User: How does an antibody grip a surface made largely of small alanines, greasy side chains and exposed backbone? That is the problem at this site on the energy transducer TonB from a Thermoanaerobaculia bacterium.

Target: MARRMKIEGTVELSLLVDETGKVLDVRLDKGVQQNVGINEAATQAARTAKFNPATKDGVRVKMWYRLTIPFRL

Starting antibody Fv: VH: QVQLVQSGAEVKKPGSSVKVSCKASGGTFSFYIISWVRQAPGQGLEWMGGIILISGYTNYAQKFQGRVTITADESTSTAYMELSSLRSEDTAVYYCARSPLINPLRSALDVWGQGTMVTVSS VL: QSVLTQPPSVSGAPGQRVTISCTGGNSNIGAGNSIHWYQQLPGAAPKLLIYGSDERPSGVPDRFSGSQSGTSASLAITGLQADDEADYYCQSSDSSGLFFFFGGGTQLTVL

In silico complex, binder last:
Amino acid sequence: MARRMKIEGTVELSLLVDETGKVLDVRLDKGVQQNVGINEAATQAARTAKFNPATKDGVRVKMWYRLTIPFRL
Amino acid sequence: QVQLVQSGAEVKKPGSSVKVSCKASGGTFSFYIISWVRQAPGQGLEWMGGIILISGYTNYAQKFQGRVTITADESTSTAYMELSSLRSEDTAVYYCARSPLINPLRSALDVWGQGTMVTVSS
Amino acid sequence: QSVLTQPPSVSGAPGQRVTISCTGGNSNIGAGNSIHWYQQLPGAAPKLLIYGSDERPSGVPDRFSGSQSGTSASLAITGLQADDEADYYCQSSDSSGLFFFFGGGTQLTVL
């Protein structure tokens, strides 16, 4: 009963982040079922964001990252 | 070039509430967590809670659950922390700090506000 | 009782090497969660010194280094300078990365 009064979900995205921190691609790996608008809003926000680029042996590299966004619906 | 600028010092009576603001400038706001961390005089750092800015999702340390409320206003790039039912032991410097949401197990509090002194005295 | 344990104080002479330990358990450091380190100079806000257990942000000299093994992490400072006199905190998170906890802090005195 108490669990059913508290609605939570997660949006999981994969982001391809280049050497400058620019997002080249976004994949929706998991969305929320009750409000598909949240899925699209999170995806669109990720496309326009900047992230710290990955490094390998001190050199910036392009990499796929996972972003997990919890929501209270 | 990101900065977090906090509201000014406050003197409060026991039983009242305080609301501290934390304005972000010089960078993007949405894919960060804003944490609130306090430090009583001569004591260590104590994490109070945080908010995921894009979703408004909040987490609170058990010690503060029920007394702290963390909010954010994306249009002004400002986070807020409100602590209620103040006691003398809540006298501390209150910091906001941000961490990236991406790779959260490897993400640190990379930018800190200057701190807000809150004094609770009768 | 802190989840992360640090010595309350350490000291060293100028030019020497010091280390500061941070001991956790199997549910944090031992599970591979990163340890971050912060320097707090007197009267100042904390500043990120080491992240991801061993990475330095831009502007942090390479005489600061971090490491992690088993259920412990360590901050090493070589070439100790008077300006290194500060409090140092380790920090980790739970498995979600959304709940944070600090060590009790270590006061470094430069003699």
């Amino acid at each position: 009963m108490a669990r059913r009064m508290k609605i939570e979900g997660t949006v999981e995205l994969s982001l391809l982040v280049d050497e400058t921190g620019k997002v080249l691609d976004v994949r929706l790996d998991k969305g929320v079922q009750q409000n598909v608008g949240i899925n699209e809003a999170a995806t669109q926000a990720a496309r326009t964001a900047k992230f710290n680029p990955a490094t390998k042996d001190g050199v910036r590299v392009k990499m796929w990252y996972r972003l997990t966004i919890p929501f209270r619906l | 070039q990101v900065q977090l600028v906090q509201s000014g010092a406050e003197v409060k009576k026991p039983g009242s509430s305080v609301k501290v603001s934390c304005k972000a400038s010089g960078g993007t706001f949405s894919f960060y967590i804003i944490s609130w961390v306090r430090q009583a005089p001569g004591q260590g750092l104590e994490w109070m809670g945080g908010i995921i800015l894009i979703s408004g999702y909040t987490n609170y340390a058990q010690k503060f659950q029920g007394r702290v409320t963390i909010t954010a206003d994306e249009s002004t790039s400002t986070a807020y922390m409100e602590l209620s039912s103040l006691r003398s032991e809540d006298t501390a410097v209150y910091y906001c700090a941000r961490s990236p949401l991406i790779n959260p197990l490897r993400s640190a509090l990379d930018v800190w506000g200057q701190g807000t002194m809150v004094t609770v005295s009768s | 009782q802190s989840v992360l344990t640090q010595p309350p104080s350490v000291s060293g002479a100028p030019g020497q090497r010091v280390t500061i330990s941070c001991t956790g358990g199997n549910s944090n450091i031992g599970a591979g969660n990163s340890i971050h380190w912060y320097q707090q100079l007197p009267g100042a806000a904390p500043k990120l010194l080491i992240y991801g257990s061993d990475e330095r942000p831009s502007g942090v000299p390479d005489r600061f280094s971090g490491s992690q093994s088993g259920t412990s992490a360590s901050l090493a400072i070589t070439g100790l300078q008077a300006d290194d006199e500060a409090d140092y905190y380790c920090q980790s998170s739970d498995s979600s990365g959304l709940f944070f906890f600090f060590g009790g802090g270590t006061q470094l005195t430069v003699l």

Expert: Such a surface generally calls for close nonpolar fit and well-placed hydrogen bonds. All structures and binding effects here are predicted from modelled interfaces, not measured. Numbering is sequential along each chain, and antibody residues are marked heavy or light. Each trial is compared with the reference, the best design so far.

User: What does heavy T28E+P104N do? Neither original residue has a steady hold on the target.

Expert: Predicted binding is about the same, so the starting design remains the reference. The pose shifts: heavy Glu28 meets target Ala49 and heavy Tyr32 bonds to the backbone of target Lys50, but heavy Leu101 leaves target Leu67. Gains and losses may cancel.

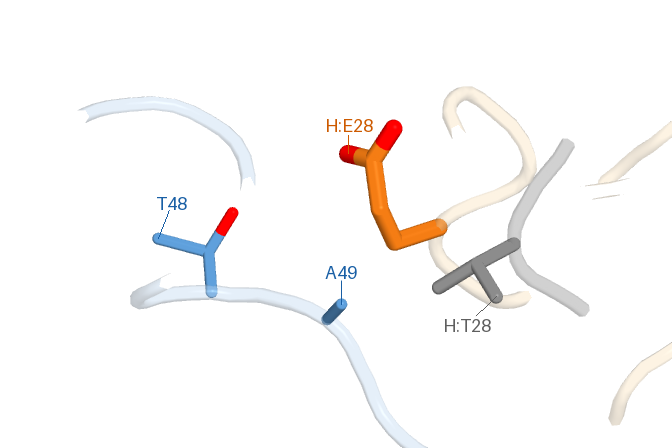
Heavy T28E beside target Thr48 and Ala49, with the old side chain gray, the new one orange and target residues blue. Only one of the repeated predictions is pictured each time, with dashes for its possible hydrogen bonds; the text follows the consensus of the predictions, so the two can differ.

User: And heavy P100R+L101R, in CDR-H3? The proline has no stable contact, while the leucine rests on target Leu67.

Expert: Predicted binding is much weaker, and no reliable pose emerges. Two positive charges are probably hard to accommodate beside a nonpolar strand residue.

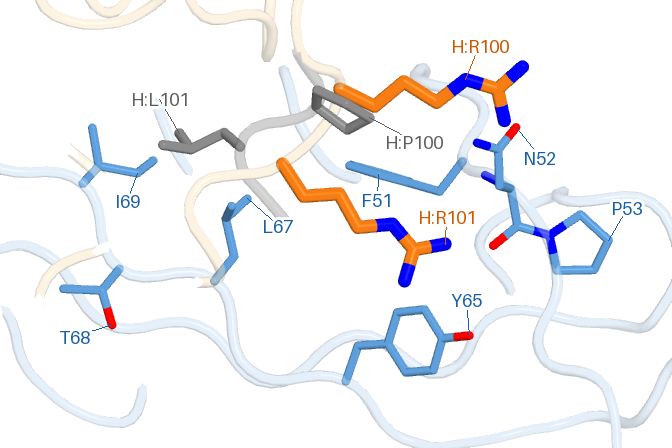
Heavy P100R+L101R overlaid on the earlier pose, near target Phe51, Tyr65 and Leu67.

User: What about heavy I54L + light L98E? The isoleucine grazes target Ala42, Ala45 and Ile69, and the leucine grazes target Pro70.

Expert: The pair makes predicted binding far weaker and leaves the antibody's placement uncertain. Altered branching by the helix or a carboxylate near the proline ring could be responsible.

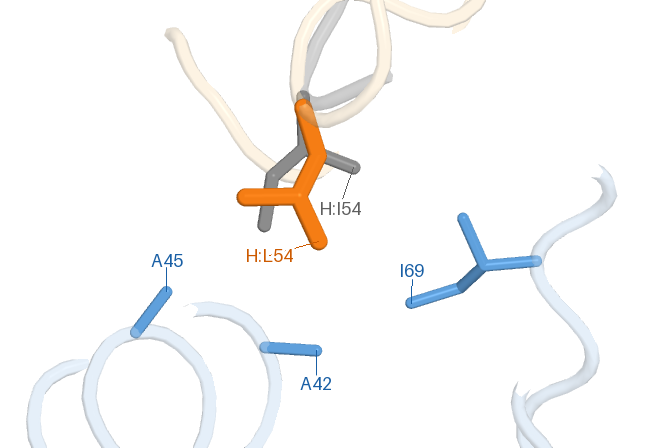
Heavy I54L with target Ala42, Ala45 and Ile69.

User: What if heavy P104N comes alone, replacing a proline with no steady partner?

Expert: Predicted binding is essentially unchanged, and the mutation is not kept. The asparagine finds no partner either. Neighbouring heavy Asn103 gains a backbone hydrogen bond with target Arg66, apparently to little net effect.

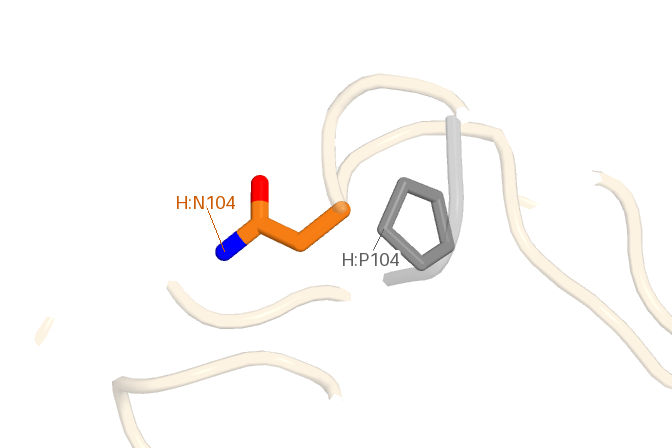
Heavy P104N, with no target residue close enough to draw.

User: How does heavy Y57L+T58Y fare? In CDR-H2, the tyrosine lies against target Pro70, Phe71 and Arg72, and the threonine's backbone bonds to that arginine.

Expert: It gives weaker predicted binding. Heavy Leu57 keeps target Pro70 and Phe71 and adds Met5, which heavy Tyr58 only brushes. Both positions lose target Arg72, and new contacts at the target's N-terminus seem not to compensate.

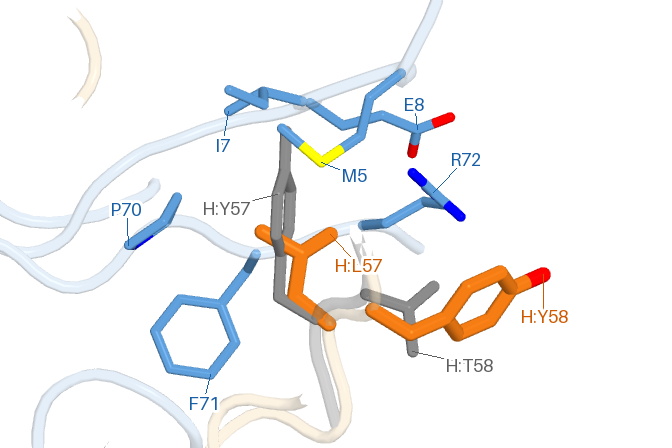
Heavy Y57L+T58Y with target Met5, Pro70, Phe71 and Arg72.

User: Take heavy F31Y+P100S. The CDR-H1 phenylalanine touches target Ala45, Ala46, Ala49, Phe51, Leu67 and Ile69; the proline has no lasting contact.

Expert: Predicted binding becomes much weaker, with no dependable pose. Burying a hydroxyl in that nonpolar patch could be costly, though the serine may also loosen CDR-H3.

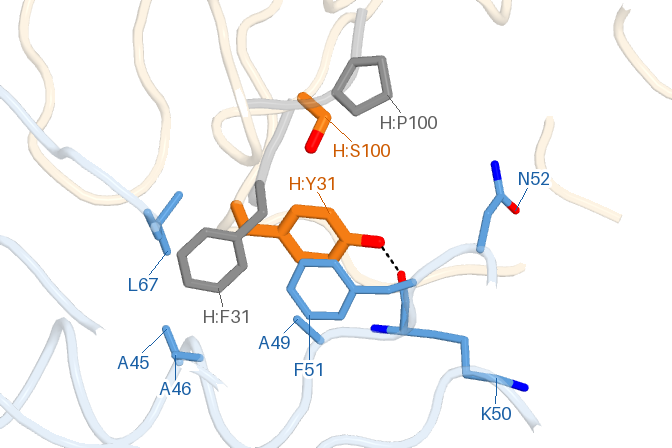
Heavy F31Y+P100S near target Ala45, Ala46, Phe51 and Leu67.

User: Heavy Ser55 hydrogen-bonds to the backbone of target Pro70 and touches Phe71. What happens with S55L?

Expert: Far weaker binding is predicted, and the complex cannot be modelled with confidence. Leucine lacks the hydroxyl and is probably too bulky so near the target backbone.

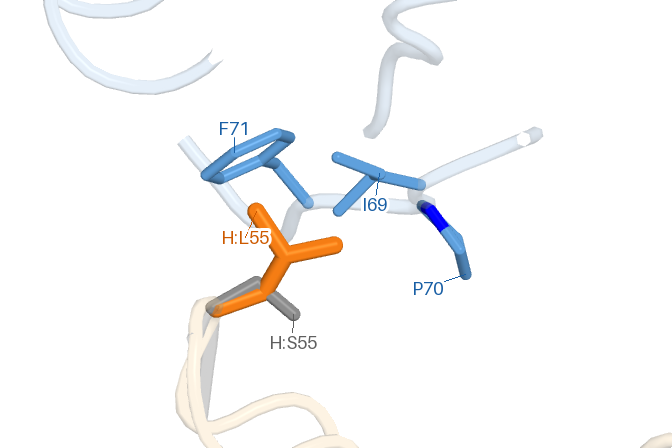
Heavy S55L overlaid on the earlier pose, with target Ile69, Pro70 and Phe71.

User: And heavy S55T, at that same serine?

Expert: Predicted binding is weaker. Threonine still touches target Phe71, but the bond to target Pro70 disappears, as does heavy Tyr57's packing there. The added methyl may turn the hydroxyl out of position.

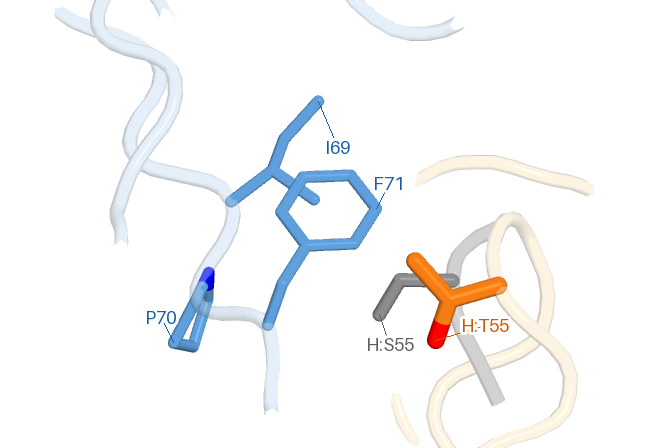
Heavy S55T beside target Ile69, Pro70 and Phe71.

User: What of heavy F31I + light F100V? The heavy phenylalanine spans the patch between the target's helix and strand, while the light one has no steady contact.

Expert: Predicted binding is stronger, and this becomes the reference. Heavy Ile31 keeps target Ala45, Ala46, Leu67 and Ile69, trading Ala49 and Phe51 for Ala42. The pose shifts, and heavy Thr28 now hydrogen-bonds to target Thr48. A smaller hydrophobe may seat the loop better, but the two mutations' contributions cannot be separated.

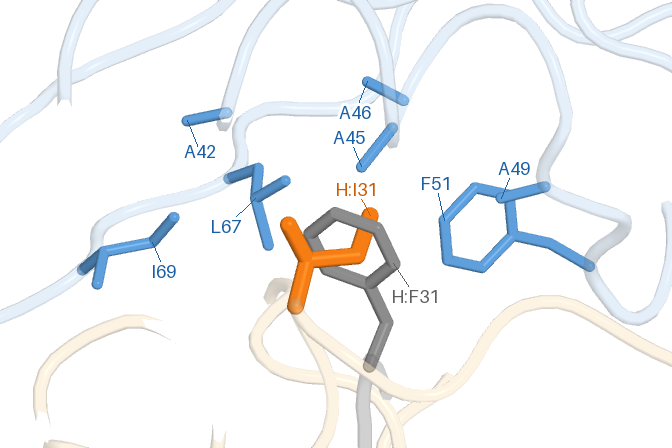
Heavy F31I among target Ala42, Ala45, Ala46, Leu67 and Ile69.

User: From there, what does heavy T28S+I102M do? The threonine bonds to target Thr48 and touches Ala45 and Ala49; the isoleucine sits against target Phe51, Tyr65, Arg66 and Leu67.

Expert: Predicted binding is much weaker, without a trustworthy pose. Both mutations remove beta branching, so the more mobile replacements may fit less snugly.

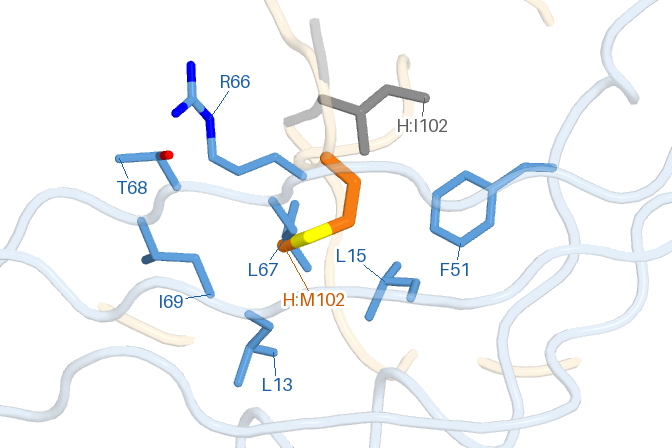
Heavy I102M overlaid on the earlier pose, near target Phe51, Arg66 and Leu67.

User: Heavy T28L+R106Y changes that threonine too, plus an arginine that contacts target Ala54 and hydrogen-bonds to Tyr65. What follows?

Expert: Much weaker predicted binding, again with no settled placement. Leucine cannot make the threonine's side-chain hydrogen bonds, and tyrosine lacks arginine's charge and flexibility. Either loss might explain it.

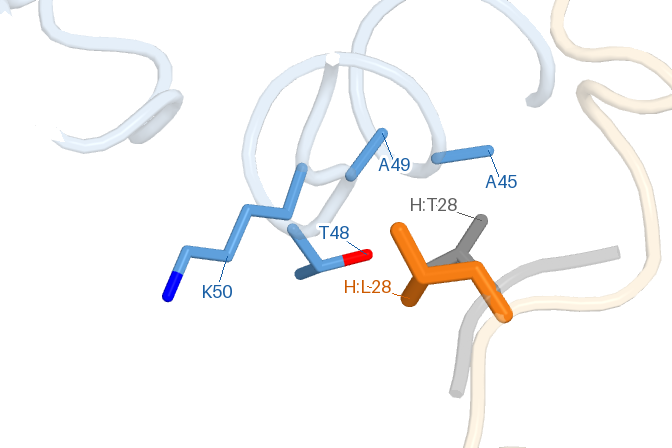
Heavy T28L overlaid on the earlier pose, with target Ala45, Thr48 and Ala49.

User: Light Leu98 now rests against target Pro70. How does L98K do?

Expert: Predicted binding turns far weaker, and the pose is unresolved. Together with the earlier pair containing glutamate here, this suggests that the proline ring prefers a nonpolar neighbour to either charge.

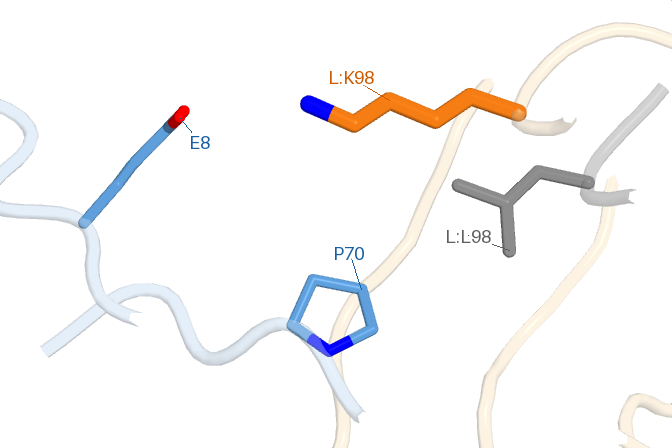
Light L98K with target Glu8 and Pro70.

User: What about heavy P104N + light S96D, where neither original residue engages the target steadily?

Expert: Stronger binding is predicted, and both mutations join the reference. Neither new residue makes a stable contact, so the interface offers no explanation. Heavy P104N alone was neutral, but on an earlier reference, so light S96D cannot take sole credit.

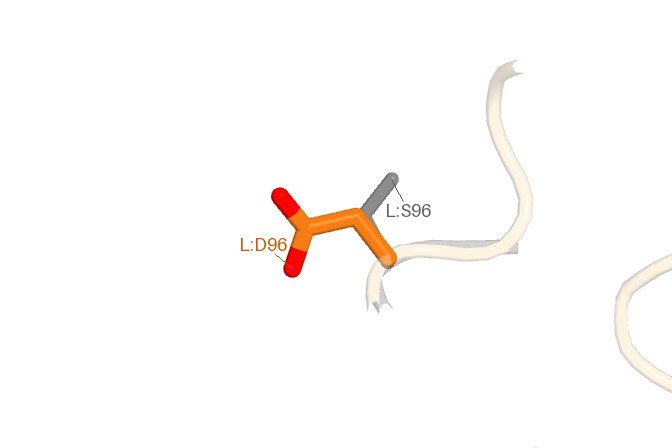
Light S96D, with no target residue near enough to show.

User: And light F99L? This CDR-L3 phenylalanine has no consistent target partner.

Expert: Predicted binding stays about level, and the reference keeps phenylalanine. The leucine reaches target Ala2, and the heavy chain adds packing on target Arg4, Leu67 and Arg72. These additions may simply be worth little.

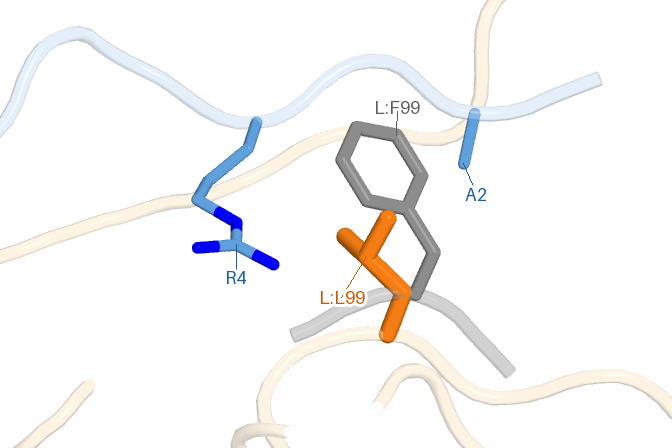
Light F99L beside target Ala2 and Arg4.

User: Heavy Ile54 now nestles against target Ile38, Ala41, Ala42 and Ile69. What does I54V change?

Expert: It leaves predicted binding weaker. Valine retains only target Ile69 and, being one carbon smaller, probably cannot reach across to the helix.

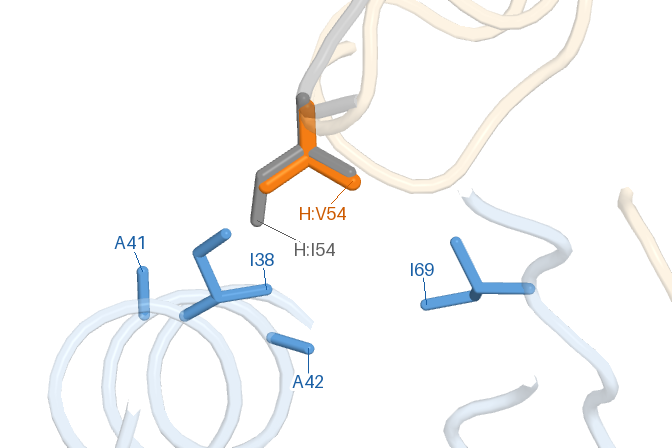
Heavy I54V with target Ile38, Ala41, Ala42 and Ile69.

User: What about heavy T28S alone? The threonine touches target Ala45 and Ala49 and bonds to both the side chain and backbone of Thr48.

Expert: Predicted binding comes out weaker. Serine only skims target Ala45 and Thr48, without the hydrogen bonds, while heavy Ile31 loses target Ala42 and heavy Ile54 loses target Ile38. Threonine's methyl likely both packs against the helix and orients the hydroxyl.

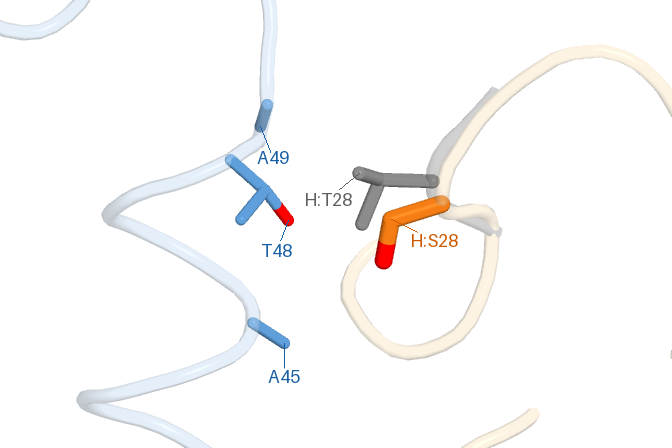
Heavy T28S beside target Ala45, Thr48 and Ala49.

User: How does heavy L105G fare? That CDR-H3 leucine holds no steady contact.

Expert: Predicted binding is stronger, making this the reference. Glycine has no stable contact either, but heavy Asn103 now packs against target Arg66. Less bulk or more backbone freedom may let the loop settle along the strand.

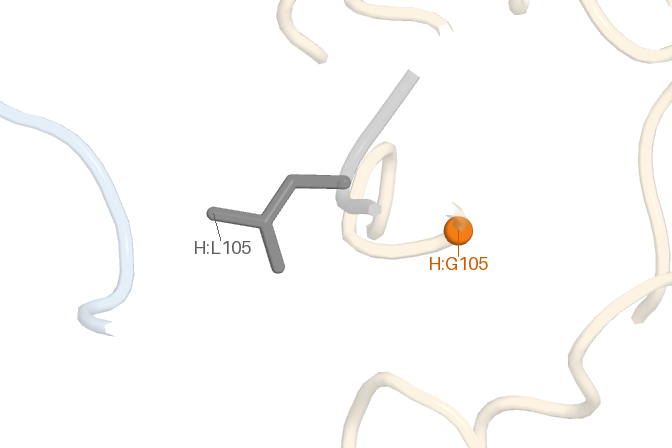
Heavy L105G, with the old binder overlaid on the new pose and no target residue close enough to draw.

User: Which design is best overall?

Expert: The one carrying heavy F31I+P104N+L105G and light S96D+F100V. Its predicted binding is far stronger than the starting design's, and its interface is modelled with confidence.

Final sequence: VH: QVQLVQSGAEVKKPGSSVKVSCKASGGTFSIYIISWVRQAPGQGLEWMGGIILISGYTNYAQKFQGRVTITADESTSTAYMELSSLRSEDTAVYYCARSPLINNGRSALDVWGQGTMVTVSS VL: QSVLTQPPSVSGAPGQRVTISCTGGNSNIGAGNSIHWYQQLPGAAPKLLIYGSDERPSGVPDRFSGSQSGTSASLAITGLQADDEADYYCQSSDSDGLFVFFGGGTQLTVL

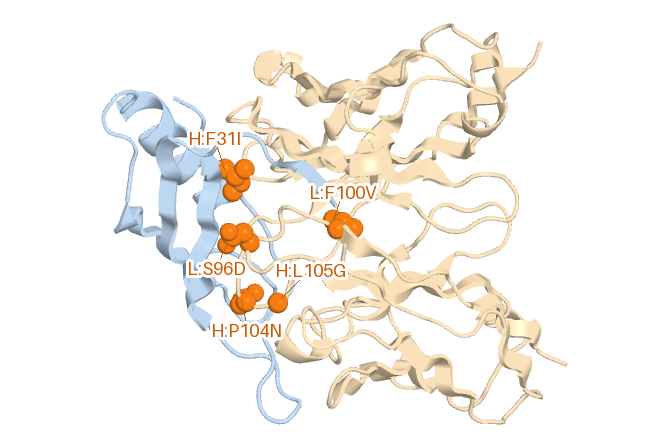
The final complex, with the target pale blue, the binder pale orange and side chains that differ from the start as orange spheres.

User: So what does this target want from a binder?

Expert: The predictions favor fitted, branched hydrophobes: heavy Ile31 and Ile54 between the target's helical alanines and Ile69, heavy Ile102 against target Phe51, Tyr65 and Leu67, and light Leu98 on target Pro70, which heavy Tyr57 also covers.

They also favor precisely sized hydroxyl residues, heavy Thr28 for target Thr48 and heavy Ser55 for the backbone of target Pro70. Heavy Leu101 and Asn103 pair backbone to backbone with target Thr68 and Arg66, in a loop that benefits from heavy Gly105.

They argue against charge or extra polarity at the nonpolar contacts, added bulk at heavy Ser55, and trimming heavy Thr28 or Ile54. At those three positions, a single methyl group more or less is enough to make predicted binding weaker.